The target is tRNA-(MS[2]IO[6]A)-hydroxylase from Flavobacteriaceae.

Target sequence: MLGLQFETETSWVDVAKSGLQQLLTDHAFAEQKAASNAVSIIINYSEETELVKDMSDIAIEEMEHFRMVHNLMVERGMVLGQATKNDYALQLQGFFPKTQDRTEALVHRLLVAALIEARSCERFKVFSDNMEDEQLSQFYKDLMISEANHYTLFLGYARKYMDKDIVNHKWGDLLAFEALMMKNRGTSAKVHG

Starting minibinder sequence: QKLAPKQRRIFEAYVMVLLGDYADGGKITKEELYDKAREGFELLLENVEAPASELNEDNMISLEELMKKVDVEVAATEAAMAAAQ

Structure prediction before any mutation:
Amino acid sequence: MLGLQFETETSWVDVAKSGLQQLLTDHAFAEQKAASNAVSIIINYSEETELVKDMSDIAIEEMEHFRMVHNLMVERGMVLGQATKNDYALQLQGFFPKTQDRTEALVHRLLVAALIEARSCERFKVFSDNMEDEQLSQFYKDLMISEANHYTLFLGYARKYMDKDIVNHKWGDLLAFEALMMKNRGTSAKVHG
Amino acid sequence: QKLAPKQRRIFEAYVMVLLGDYADGGKITKEELYDKAREGFELLLENVEAPASELNEDNMISLEELMKKVDVEVAATEAAMAAAQ
């Protein structure tokens, strides 16, 4: 799915369902962190007019998703928990070597963002498909479409800013790293856990 | 069995993840770190295709050689953990 090299096991769904408040809290803050990343791209690449327009739209959309997740929690009598460190995103960011080339740095950020969106889309699909709760199933089914659109946008910008063949090699290496990381980690009630 | 440069880069990035988990309040034990590194080596051989241009014997590295490098990184990590006490 979306070129991912690791397939989420249904055992993750069981963990996520039994820790639903923890999952929804993590999901809400994952949306906030995605909005923050879009804003950071705006701040650091403000001269890139079309990128700025699209990152502005993404930031707004991600905060709307945050609110939707929080509203769902409130409807179910749940209180939003504390934000936790996003080890998955930090580990992906650490894969690429540091670079002084501003364009290469942007491409690395866009590829990491695209992969995060692709994994979220795959996780939302797996969760939606294995859920008896029809409200939750439809909620995550609707959100997976947004994640796929963001994935396409981020990957498209990476290929705009750098030679397509170079980007595709970087993307393939990142996908292989993500798969290795996912195969060898524990399971938790987090979107990327 | 040996890893080509592409596979080695991914392995080394993964070891940095394992070292971070080891140093972070013992999320994994030292034993678990070594087990996961060996498993990562096997997964890279099975699942990550090496470019033909990288299949030069001089550029390839064995598990034994890699695990000696992991030993060095573990020792450095333990020294840093002790200094932070």

Every structure and binding outcome described here is a computational prediction, and none has been measured.

What does Leu43→Tyr do in the binder's second helix? It is expected to help, and this variant becomes the best design so far. Both side chains rest against the target's Leu180 and Lys183. The broader ring may cover their nonpolar parts better, although binder Lys36 loses its hydrogen bond to the backbone of target Asn184.

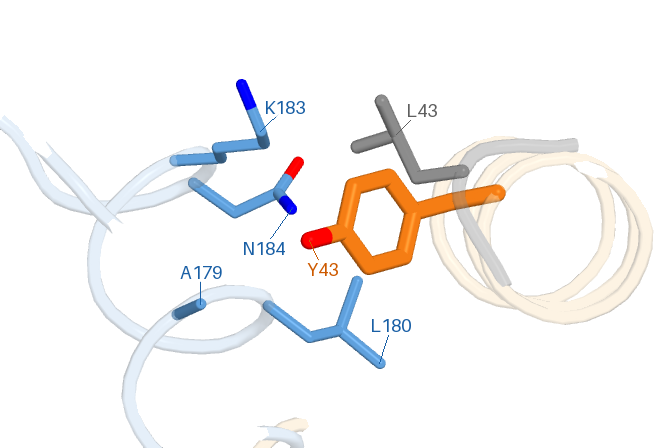
Leu43→Tyr, with the old side chain gray, the new one orange, and target Ala179, Leu180, Lys183 and Asn184 blue. Throughout, dashed lines are the polar contacts of just the one model drawn; the text goes by what most predictions agree on, which may be fewer bonds.

How does Lys6→Arg fare in the binder's first helix? The swap is predicted to be helpful and is carried forward. Arginine keeps lysine's contact and salt bridge with target Asp173, and the hydrogen bond from binder Lys36 returns. Arginine's flat, charged tip may pair better with the carboxylate.

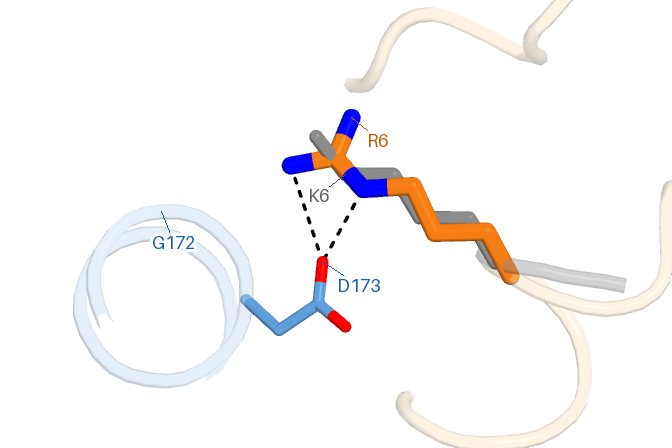
Lys6→Arg beside target Gly172 and Asp173.

Does Leu44→Val, in the binder's second helix, make a difference? Predicted binding is about the same, so Leu44 stays. Leucine lies against target Leu180, whereas the shorter valine only grazes it, and binder Tyr14 loses its hydrogen bond to target Asn184. Neither contact seems essential here.

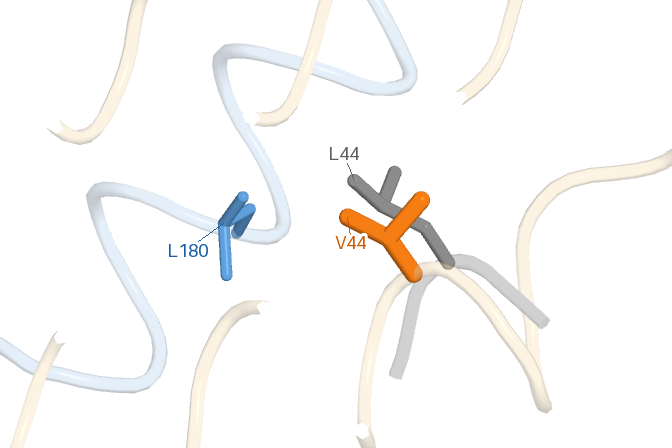
Leu44→Val near target Leu180.

What about Gly40→Leu in the same helix? This variant is expected to be a far weaker binder and is set aside. Glycine hardly reaches target Leu180, while leucine presses against it. Contacts shift elsewhere: binder Arg6 gains contacts with target His169 and Gly172, and binder Tyr14 replaces Val17 against target Phe177. Tyr14 also loses its hydrogen bond, and binder Lys27 its salt bridge to target Asp87. The added bulk probably pushes the binder out of its fit.

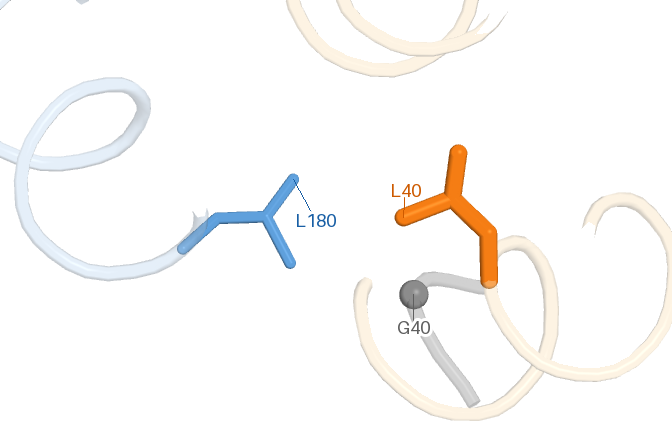
Gly40→Leu next to target Leu180.

What follows from Ala13→Asp in the binder's first helix? It is predicted to be harmful, so alanine remains. Both residues sit against target Phe95 and Phe177, where a carboxylate would likely shed water without finding a charged partner. Binder Arg6 and Ile10 gain contacts, but Lys36 loses its hydrogen bond and Val48 leaves target Ala176.

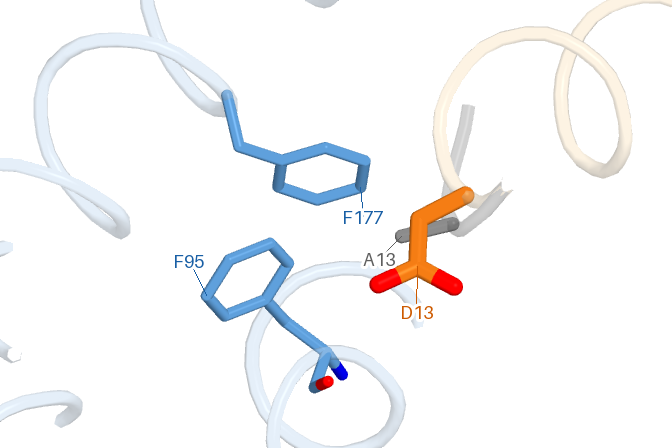
Ala13→Asp with target Phe95 and Phe177.

How does the binder respond to Asp24→Tyr in a loop? The swap is predicted to be harmless, but brings no gain and is not kept. Aspartate only brushes target Lys85, and tyrosine finds no lasting contact, which suggests a position at the rim of the interface.

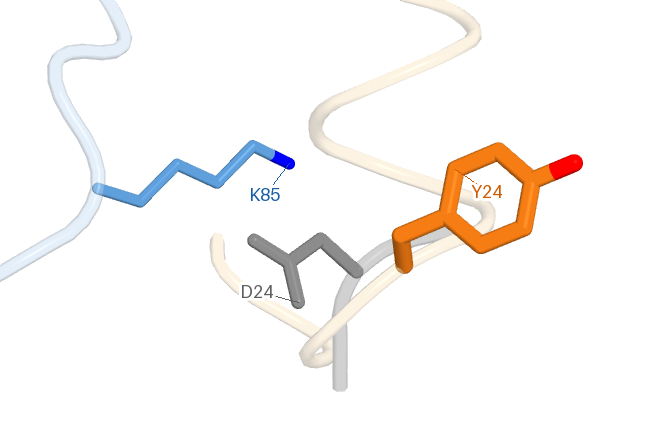
Asp24→Tyr near target Lys85.

What happens with Ile10→Tyr in the binder's first helix? It is expected to hurt greatly, and Ile10 stays. Isoleucine nestles among target Phe95, Ala176 and Phe177. With tyrosine, the binder cannot be placed reliably, so its contacts are unknown. A plausible reading is that the large ring and its hydroxyl do not fit this nonpolar hollow.

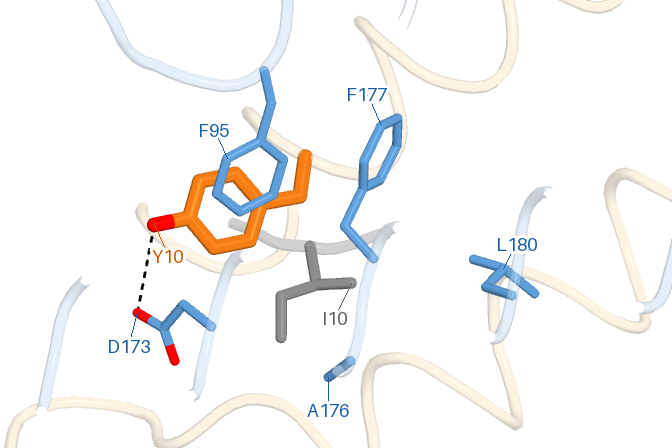
Ile10→Tyr among target Phe95, Asp173, Ala176, Phe177 and Leu180.

Does Asp24→Glu, back in the binder's loop, change anything? It is expected to be neutral, leaving the best design so far unchanged. The longer side chain turns a glancing contact with target Lys85 into a salt bridge, but also approaches the negative charge of target Asp87. Attraction and repulsion may cancel.

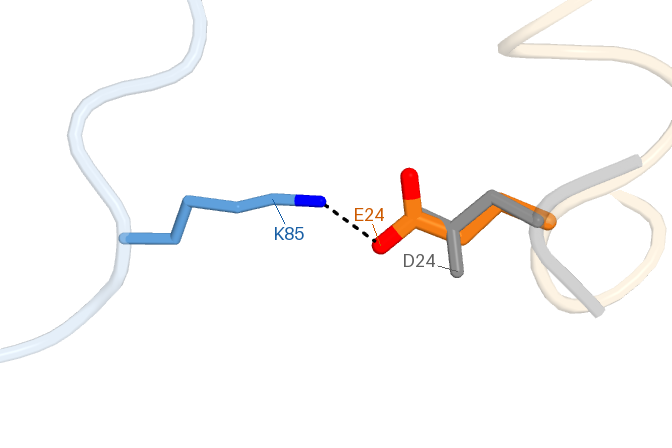
Asp24→Glu beside target Lys85.

What does the charge reversal Arg6→Glu do in the binder's first helix? A weaker binder is expected, so arginine is retained. The salt bridge with target Asp173 gives way to a close approach of negative charges, the likely cost. Binder Lys36 also loses its hydrogen bond, and Val48 its contact with target Ala176. New hydrogen bonds, from Glu6 to target His169 and from binder Tyr43 to target Gln5, apparently cannot compensate.

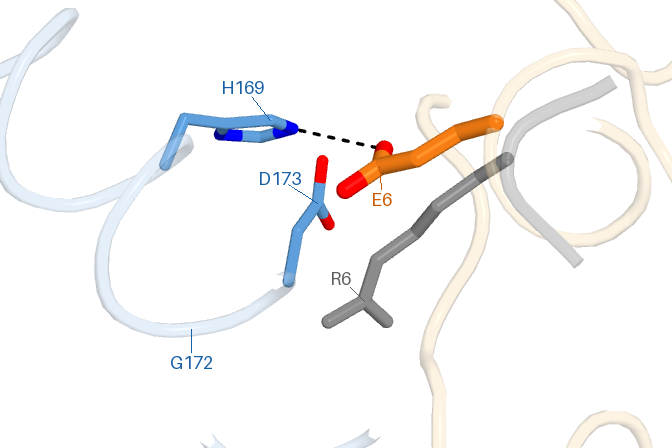
Arg6→Glu with target His169, Gly172 and Asp173.

How does Ala13→Pro fare in the binder's first helix? It is predicted to be helpful and joins Tyr43 and Arg6 in the best design so far. Like alanine, proline touches target Phe95 and Phe177, while binder Lys27 now lies near the like charge of target Lys85. These contacts do not explain the gain. Proline often disrupts helices, but here its compact nonpolar ring may fit the aromatic surface more closely.

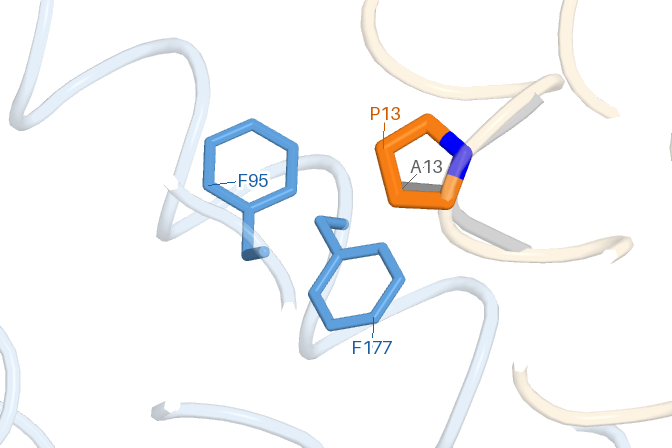
Ala13→Pro beside target Phe95 and Phe177.

What is the effect of Tyr14→Met, the next residue along the binder? The swap is expected to hurt and is dropped. Tyrosine spans target Leu180 and Asn184 and hydrogen-bonds to the latter, while methionine keeps only Leu180. Binder Lys36 loses its bond to the Asn184 backbone too. Earlier variants tolerate losing either hydrogen bond alone, so the cost may lie in the wider loss of contact with Asn184.

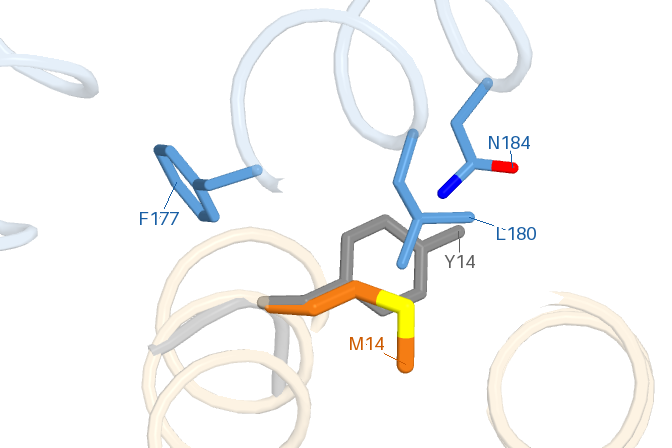
Tyr14→Met with target Phe177, Leu180 and Asn184.

And Tyr43→Ala in the binder's second helix? This is predicted to be harmful, so tyrosine stays. Alanine scarcely reaches target Leu180 and Lys183, which the ring covers, and binder Arg9 loses its salt bridge to target Asp173. Together with the leucine comparison, this suggests that the position rewards a broad side chain.

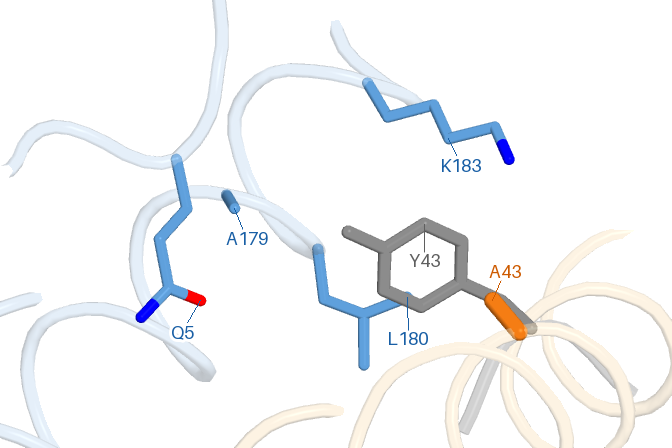
Tyr43→Ala near target Gln5, Ala179, Leu180 and Lys183.

What comes of Ile10→Val in the binder's first helix? The variant is expected to be a much weaker binder and goes no further. Valine keeps target Ala176 and Phe177 and picks up Asp173, but loses Phe95. Binder Tyr14 gains contact with Phe177. Since both a larger and a smaller residue fare poorly, position 10 seems to demand a close match in shape.

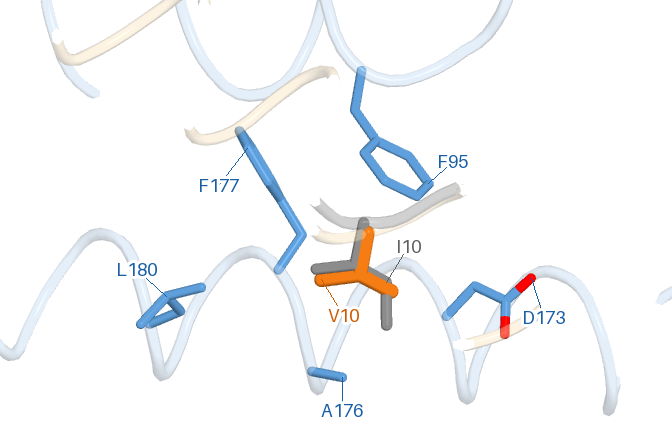
Ile10→Val among target Phe95, Asp173, Ala176, Phe177 and Leu180.

How does Arg6→Leu compare, in the same helix? It is expected to hurt, and Arg6 remains. In the best design so far, arginine forms a salt bridge with target Asp173 and a hydrogen bond to the backbone of target Gly172. Leucine makes neither and only skims Asp173. With the glutamate result, this points to a preference for positive charge.

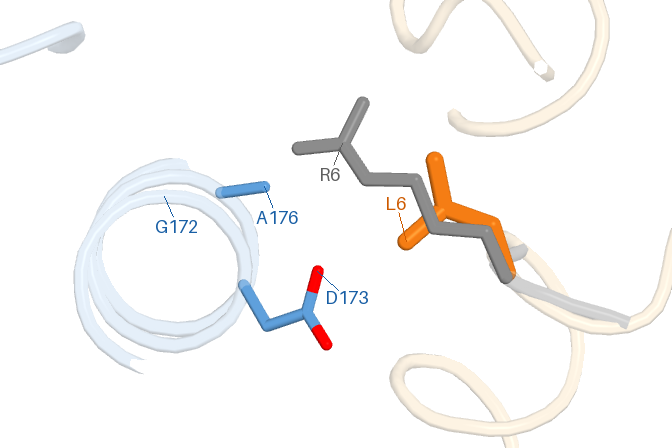
Arg6→Leu beside target Gly172, Asp173 and Ala176.

What does Pro13→Gly do in the binder's first helix? The swap is predicted to be harmful, so proline is kept. Without a side chain, glycine gives up most of the contact with target Phe95 and Phe177. Binder Lys27 no longer sits close to target Lys85, but the lost nonpolar contact, and perhaps added flexibility, seem to matter more.

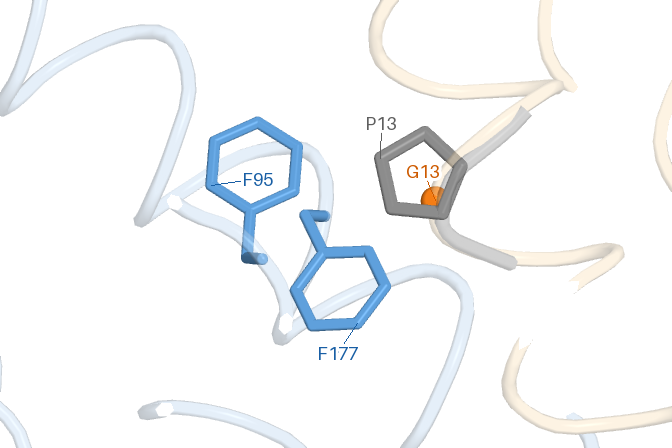
Pro13→Gly with target Phe95 and Phe177.

The best design overall carries Lys6→Arg, Ala13→Pro and Leu43→Tyr. It is expected to be a far stronger binder than the start, and its interface is predicted with confidence.

Final sequence: QKLAPRQRRIFEPYVMVLLGDYADGGKITKEELYDKAREGFEYLLENVEAPASELNEDNMISLEELMKKVDVEVAATEAAMAAAQ

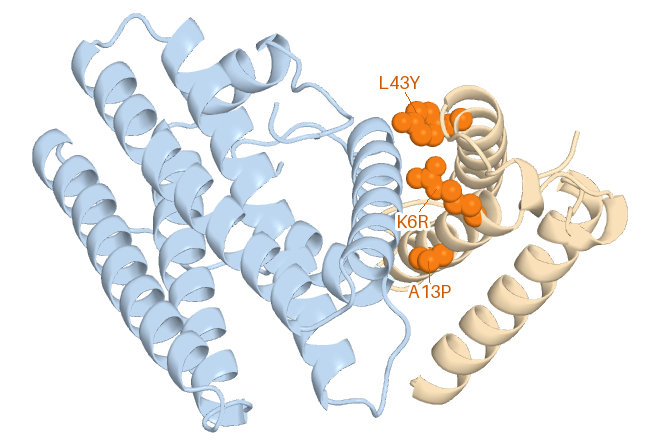
The whole final complex, with the target pale blue, the binder pale orange, and the side chains that differ from the start as orange spheres.

The predictions favor a binder that fits closely over the target's nonpolar Phe95, Ala176, Phe177 and Leu180. On the binder, that means isoleucine at position 10, a compact nonpolar residue at 13, where proline is the best of those tried, and tyrosines at 14 and 43. Binder Val17 and Val48 extend this surface, though no variant tests them.

Around that patch, the predictions favor positive charge at binder position 6, preferably arginine, which joins Arg9 in pairing with target Asp173. Binder Tyr14 and Lys36 hydrogen-bond to target Asn184. In the final model, binder Asp24 and Lys27 form salt bridges with target Lys85 and Asp87 respectively, although position 24, like 44, tolerates the swaps tried. The binder changes that the predictions argue against are bulk at 40, negative charge at 6 or 13, leucine at 6, a larger or smaller residue at 10, and trimming the side chains at 13, 14 or 43.